# Designing a minibinder against a Selenomonas adenylyltransferase/cytidyltransferase

The target is an adenylyltransferase/cytidyltransferase family protein from Selenomonas montiformis, or possibly one domain of it.

Target sequence: MKISDVVAKHKKYHVGYIAGVFDLFHIGHLNMFKRAKEQCEYLIVGVVPDEDVIASKHTEPFVPFDERIEMVRSCRYVDEAVRIPVGYGDTDVAWRSLHFDVQFSGSDYEHDPVWLRKKEWLEERGSTMVFFPYTQSTSSTKLKKLIAERLI

Its binding site spans helices, strands and loops. It offers hydrophobic side chains (I3, V6, I44, V82, L98), histidines (H10, H14, H99) and acidic groups (E80, D101). The binder has 83 residues and meets this surface mainly through its first and third helices.

Starting design: MKKKYKNGELAKIQIRIMKTYIRIELKIAKELLKLAESEKQKEQAKEAIKKLKKYKKGVDKGKVKHKDLKKLFRKFIKNFLKN

In silico complex, binder last:
């Protein structure tokens, strides 16, 4: 018998966390959840309410919060969908509330000093952050840009 | 403007997360008990299972803190691997 074999049978993390707006839900969102769930036993996804999107991005989301969170909650990889307690990307508040072992983020932030400081903050407390490689896929930004171009 | 969780929502989420940690840790401890080779390993796994079951009974009453649960399991794994 090898004790290391037992540990290896279980996913690397107990509780994982992703935060986002998830406007115009698409396959890229779903793939991110799938990749996260491969590494954690329980995946919590925080969805930003409309007022916080407006406050931070200065534009209303295309899809209202109640619908965005329902889409997220319906994904097979998501164990719990929650309203984010504070603005988008506030790792310290989320961790103090939810006590997750890992936060997952897209690779867009992999070299961002602000996000790297968030990772360090988590690691000082026994948690961590994992950045996923970006796979070329549909994104809300891409769709919004395409729509704007066609209206001109 | 920043918004907090709605009344009672945070407590319910924290209880579910705590139960999830206990469920995962109980599963691991029971698997390690089955694979234990020494009497000391068996004792350590049985004690961890007993403590985790006690925590499970206490979680709905708010008697279990996340830090205490995490510390218990890390200590169990560390000691089990030494034997």
């Amino acid at each position: 018998m090898k004790i290391s074999d037992v540990v290896a049978k279980h996913k690397k993390y107990h509780v994982g966390y992703i935060a986002g707006v998830f406007d115009l839900f698409h396959i890229g969102h779903l793939n991110m959840f799938k990749r996260a769930k491969e590494q954690c036993e329980y995946l919590i996804v925080g969805v930003v309410p409309d007022e916080d999107v407006i406050a931070s991005k200065h534009t209303e989301p295309f899809v209202p919060f109640d619908e965005r969170i329902e889409m997220v909650r319906s994904c097979r990889y998501v164990d719990e969908a929650v309203r984010i307690p504070v603005g988008y990307g506030d790792t310290d508040v989320a961790w103090r509330s939810l006590h997750f072992d890992v936060q997952f983020s897209g690779s867009d932030y992999e070299h961002d000093p602000v996000w790297l400081r968030k990772k360090e903050w988590l690691e000082e407390r026994g948690s961590t952050m994992v950045f996923f490689p970006y796979t070329q896929s549909t994104s809300s930004t891409k769709l919004k840009k395409l729509i704007a171009e066609r209206l001109i | 403007m920043k918004k907090k969780y709605k009344n009672g929502e945070l407590a319910k989420i924290q209880i579910r997360i705590m139960k999830t940690y206990i469920r995962i840790e109980l599963k691991i401890a029971k698997e390690l008990l089955k694979l234990a080779e020494s009497e000391k390993q068996k004792e350590q796994a049985k004690e961890a299972i007993k403590k985790l079951k006690k925590y499970k009974k206490g979680v709905d009453k708010g008697k279990v803190k996340h830090k205490d649960l995490k510390k218990l399991f890390r200590k169990f794994i560390k000691n089990f691997l030494k034997n």

Every structure and binding outcome here comes from computation rather than experiment. Each round alters the current lead, the best design so far, and is judged against it.

## Round 1: R16Y and I17L

As a result of R16Y and I17L, predicted affinity decreases sharply, and the starting design stays. In that design's first helix, R16 forms a salt bridge with target E80, while I17 packs against target I44 and L98. The variant has no reliable bound model. Tyrosine cannot supply arginine's charge, and leucine branches differently from isoleucine, so either change could be responsible.

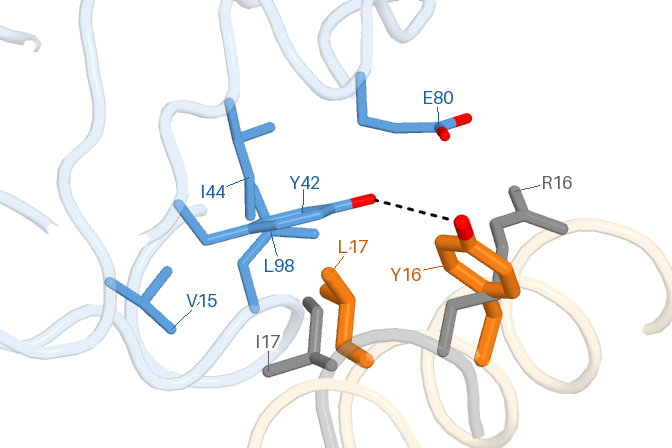
R16Y and I17L beside target Y42, I44, E80 and L98, with old side chains gray, new ones orange and target residues blue. In every panel, a dashed line is a polar contact in that particular model; the text goes by what most predictions agree on, which may be fewer bonds.

## Round 2: I28R, L32Q and F80L

With I28R, L32Q and F80L, the modelled association seems to deteriorate badly, and all are discarded. Binder I28, L32 and F80 rest against target H10, V6 and I3, respectively. The variant cannot be placed with confidence, perhaps because two of these hydrophobic side chains become polar and the third shrinks.

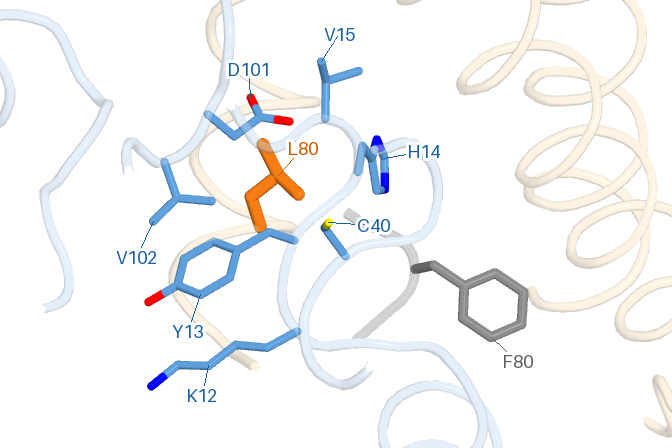
F80L, with the variant laid onto the earlier pose, near target Y13, H14, V15 and D101.

## Round 3: H66F

H66F is likely an improvement in predicted binding, and it enters the current lead. This third-helix position touches target H99 before and after, and binder K70 gains a hydrogen bond to the H99 backbone. The larger, less polar ring may sit better against the histidine.

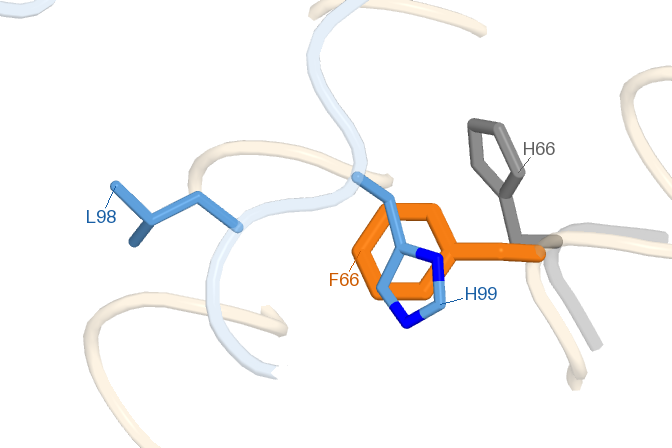
H66F beside target L98 and H99.

## Round 4: K34A

The computed verdict on K34A is neutral, so lysine stays. Neither side chain at this first-helix position keeps contact with the target, which may explain why removing the charge matters little.

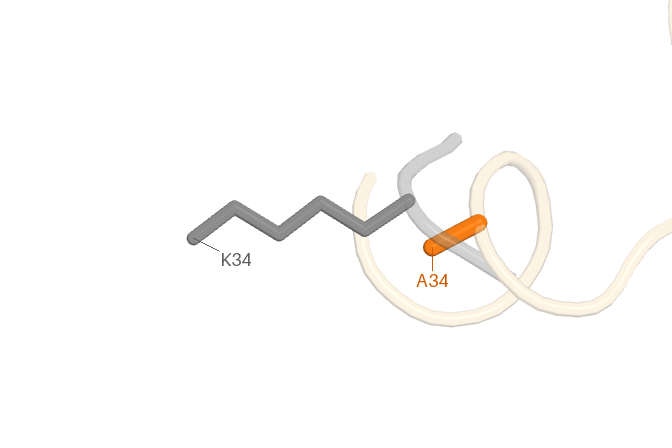
K34A, with no target residue close enough to draw.

## Round 5: K3L, I13L and F73Y

Were the binder to take on K3L, I13L and F73Y, the expected result would be better binding, so all three are kept. In the first helix, I13 touches target V82, whereas L13 also reaches E80 and L98. Binder position 73 stays against target H14, and loop position 3 has no lasting contact either way. Binder K4 and L10 lose their packing on target P85 and S97. Leucine's broader reach at 13 is a plausible source of the gain, though no variant tests it alone.

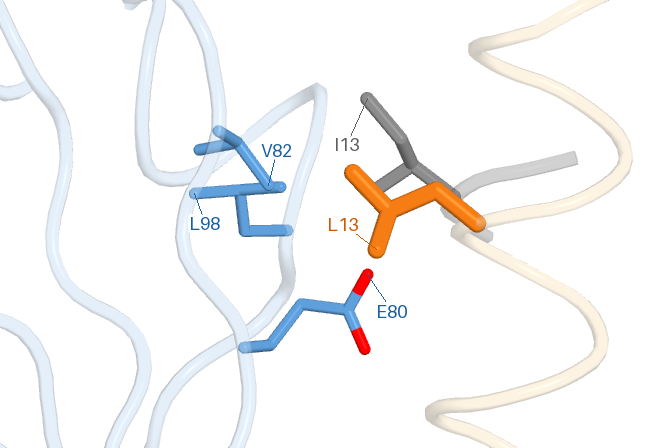
I13L among target E80, V82 and L98.

## Round 6: M18A and L35V

Together, M18A and L35V push predicted binding upward and join the current lead. Binder position 18 makes no stable contact as either residue. Near the end of the first helix, V35 keeps leucine's contacts with target M1, I3 and V6 and adds K2. Binder L10, E25 and E37 also settle against target S97, H14 and I3, respectively. The shorter valine may permit a closer fit, but its effect cannot be separated from that of M18A.

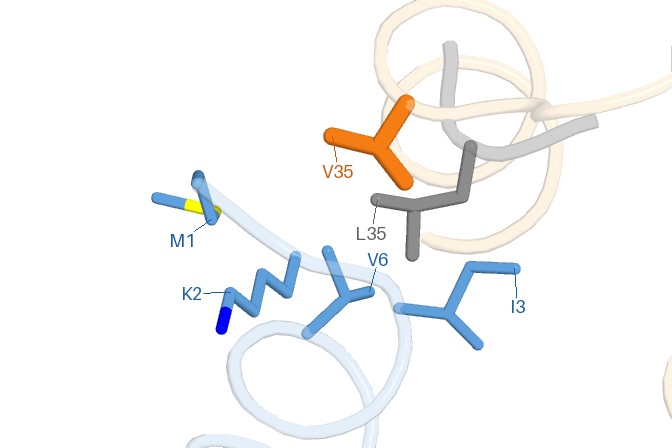
L35V beside target M1, K2, I3 and V6.

## Round 7: K4G, R23K and G58E

After K4G, R23K and G58E, predicted affinity holds, and none is adopted. Binder loop residue 4 trades packing on target V86 for a backbone hydrogen bond to R83. Binder position 23 loses a glancing contact with target Y42, and position 58 stays off the interface. These small differences may offset one another.

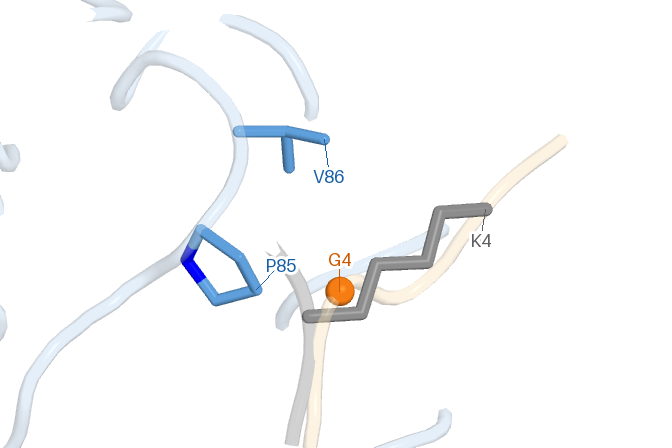
K4G near target P85 and V86.

## Round 8: L10N, R16H and Q41W

With L10N, R16H and Q41W, the computed association seems to weaken greatly, and the current lead stands. There, binder L10 lies against target S97, R16 pairs with E80, and Q41 grazes I3. No dependable complex emerges for the variant. Histidine is shorter than arginine and mostly uncharged, so loss of the salt bridge is a suspect, as in round 1, although both rounds include other changes.

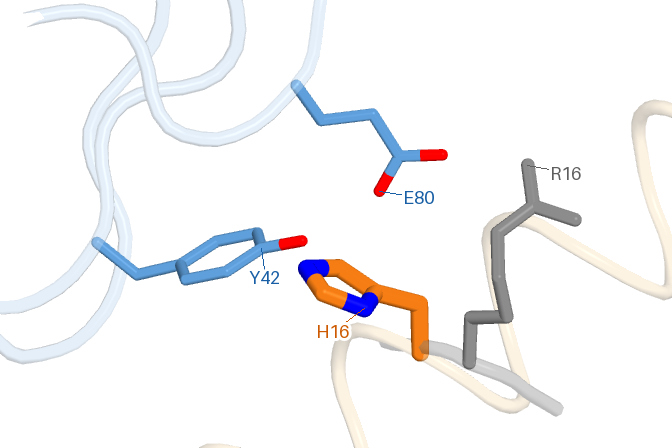
R16H, with the variant laid onto the earlier pose, beside target Y42 and E80.

## Round 9: M1Q

M1Q is likely a wash for predicted binding and is set aside. The binder's first residue has no persistent contact in either form. Elsewhere, binder L13 leaves target V82 and binder R74 loses a hydrogen bond to the target G126 backbone, at no evident cost.

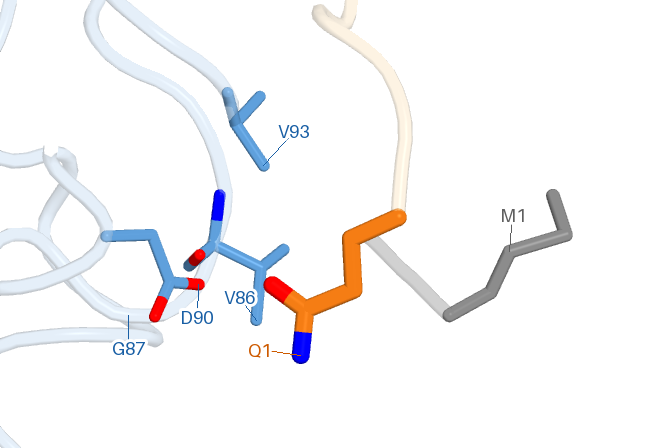
M1Q, with the old binder laid onto the new pose, near target V86, G87, D90 and V93.

## Round 10: K78R

In summary, K78R is predicted to be neutral, and it is not kept. It preserves the positive charge at a third-helix position where neither residue engages the target.

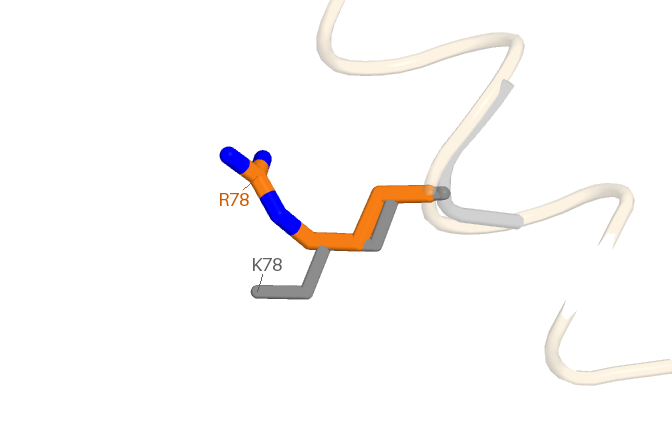
K78R, with no target residue within drawing range.

## Round 11: I28F, E31T and Q41K

Were the binder to adopt I28F, E31T and Q41K, the predicted result would be a large loss of binding, so they are dropped. In the current lead, E31 packs on target V6, forms a salt bridge with K9 and hydrogen-bonds to H10. Binder I28 also touches H10, and Q41 brushes target I3. The variant's placement is uncertain. Threonine lacks glutamate's reach and charge, and phenylalanine may crowd H10, but the individual effects are unknown.

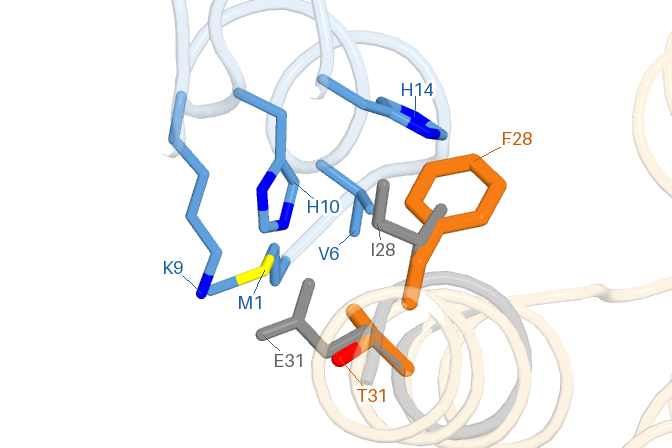
E31T and I28F, with the variant laid onto the earlier pose, near target V6, K9, H10 and H14.

## Round 12: K27L, E37I and Y73F

Taken together, K27L, E37I and Y73F push modelled binding steeply downward and are rejected. Binder positions 27 and 73 still meet target H10 and H14, respectively, while loop position 37 loses its contact with I3. That alone hardly explains so large a drop. Each change removes a charge or hydroxyl, so polar character may matter here.

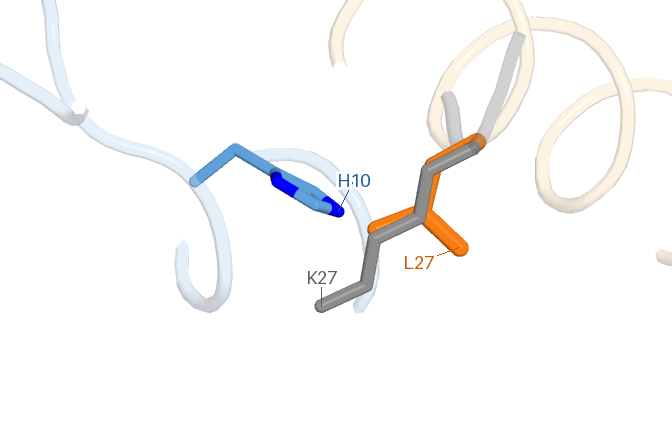
K27L beside target H10.

## Round 13: F80Y

As a result of F80Y, predicted affinity falls heavily, so phenylalanine remains. F80, in the third helix, packs against target I3, and the tyrosine variant yields no trustworthy bound arrangement. The only addition is a hydroxyl, which may be too bulky or too polar for this spot. Leucine here also accompanied a large loss in round 2, consistent with a need for a close hydrophobic fit.

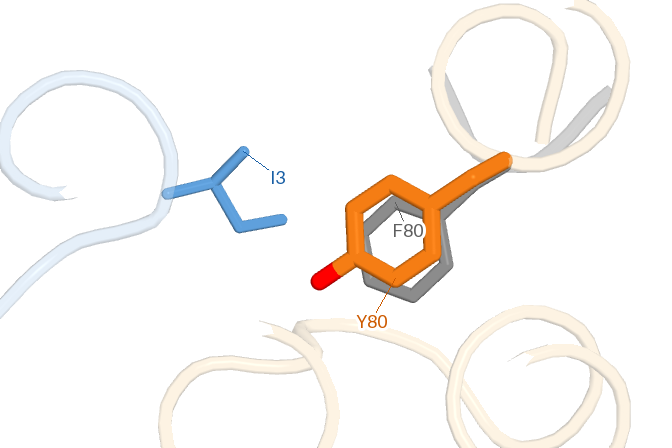
F80Y, with the variant laid onto the earlier pose, beside target I3.

## Round 14: M1Q, T20A and K63N

With M1Q, T20A and K63N, the modelled association seems to improve, and this variant becomes the current lead. Binder position 20 packs on target Y42 before and after, while loop positions 1 and 63 have no regular contact. M1Q alone was neutral, which points toward the other changes. Alanine favors helices more than threonine does and may sit more easily against the ring, but the contacts do not settle the cause.

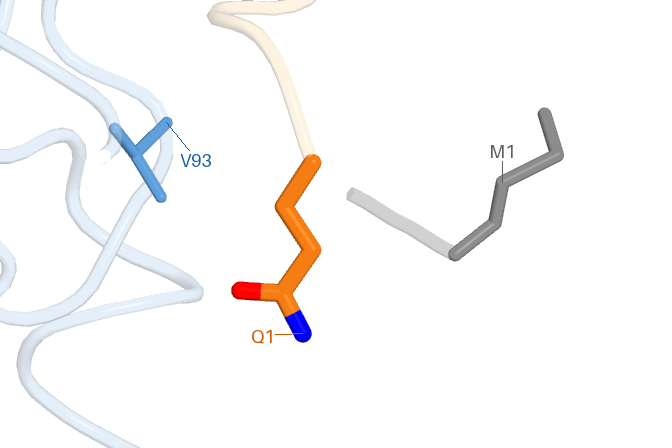
M1Q, with the old binder laid onto the new pose, near target V93.

## Round 15: Y21R

Y21R probably leaves predicted binding about level, and tyrosine is retained. From the first helix, Y21 packs on target H14, V15 and D101 and hydrogen-bonds to D101 and the H99 backbone. Arginine keeps the V15 contact and the backbone bond and forms a salt bridge with D101. It loses H14, which gains a hydrogen bond from binder E25. The new polar interactions may compensate for the missing ring.

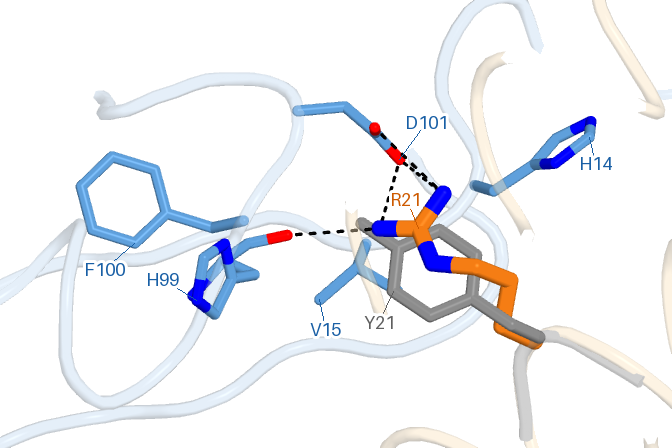
Y21R among target H14, V15, H99, F100 and D101.

## Round 16: K40E, K51Q and I77M

The computed verdict on K40E, K51Q and I77M is a major setback, and none is carried forward. The variant has no convincing bound model, yet none of the original residues steadily touches the target, so contacts do not explain the result. Altered charge on the second helix or packing within the binder could contribute.

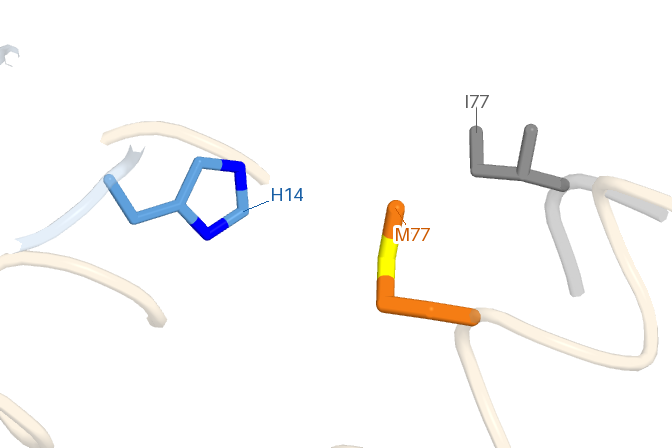
I77M, with the variant laid onto the earlier pose, near target H14.

## Round 17: K56R

Were the binder to take on K56R, the expected result would be essentially no change in binding, so the current lead stands. Both residues are positive, and neither holds a target contact from this second-helix position.

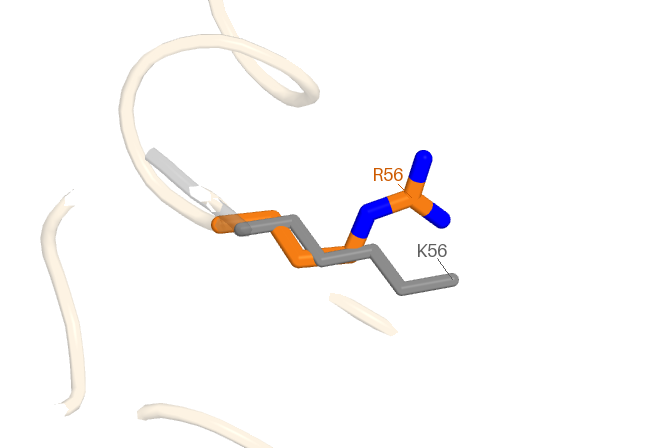
K56R, with no target residue near enough to show.

## The resulting design

The best design is that of round 14, carrying M1Q, K3L, I13L, M18A, T20A, L35V, K63N, H66F and F73Y. It is predicted to bind far better than the starting design, with a confidently modelled interface.

Final design: QKLKYKNGELAKLQIRIAKAYIRIELKIAKELLKVAESEKQKEQAKEAIKKLKKYKKGVDKGNVKFKDLKKLYRKFIKNFLKN

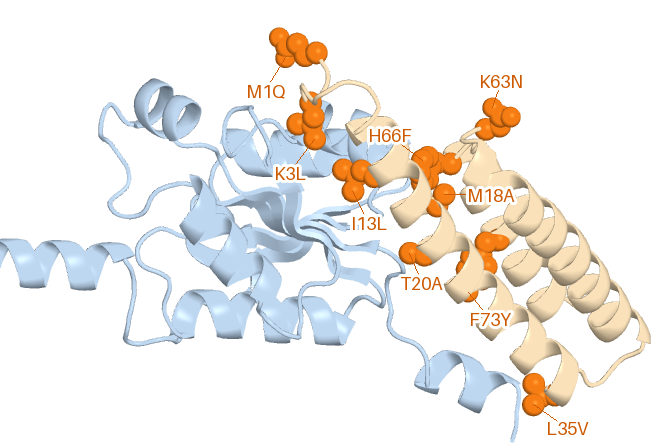
The final complex, with the target pale blue, the binder pale orange and side chains that differ from the start as orange spheres.

## What this target wants from a binder

The predictions favor a first helix with hydrophobic side chains along the site: L13 and I17 against target V82, I44 and L98, a small A20 against Y42, I28 against H10, and L32 and V35 against V6. Among these sit long charged residues, R16 for target E80 and E31 for K9 and H10. Much of this evidence comes from grouped changes, so individual preferences remain tentative.

Single changes speak more clearly. The models prefer phenylalanine to histidine at binder position 66, beside target H99, and to tyrosine at position 80, beside I3. Position 21 accepts tyrosine or arginine, both able to bond with target D101 and the H99 backbone. Binder Q14 and K70 supply further hydrogen bonds to the target backbone, at S97 and H99.

The predictions argue against adding a hydroxyl at position 80 and, less certainly, against removing the charges at 16 and 31 or replacing the hydrophobic residues at 28 and 32 with polar ones. Single changes away from the interface offer little predicted gain, while several together can be costly even where no contact is at stake.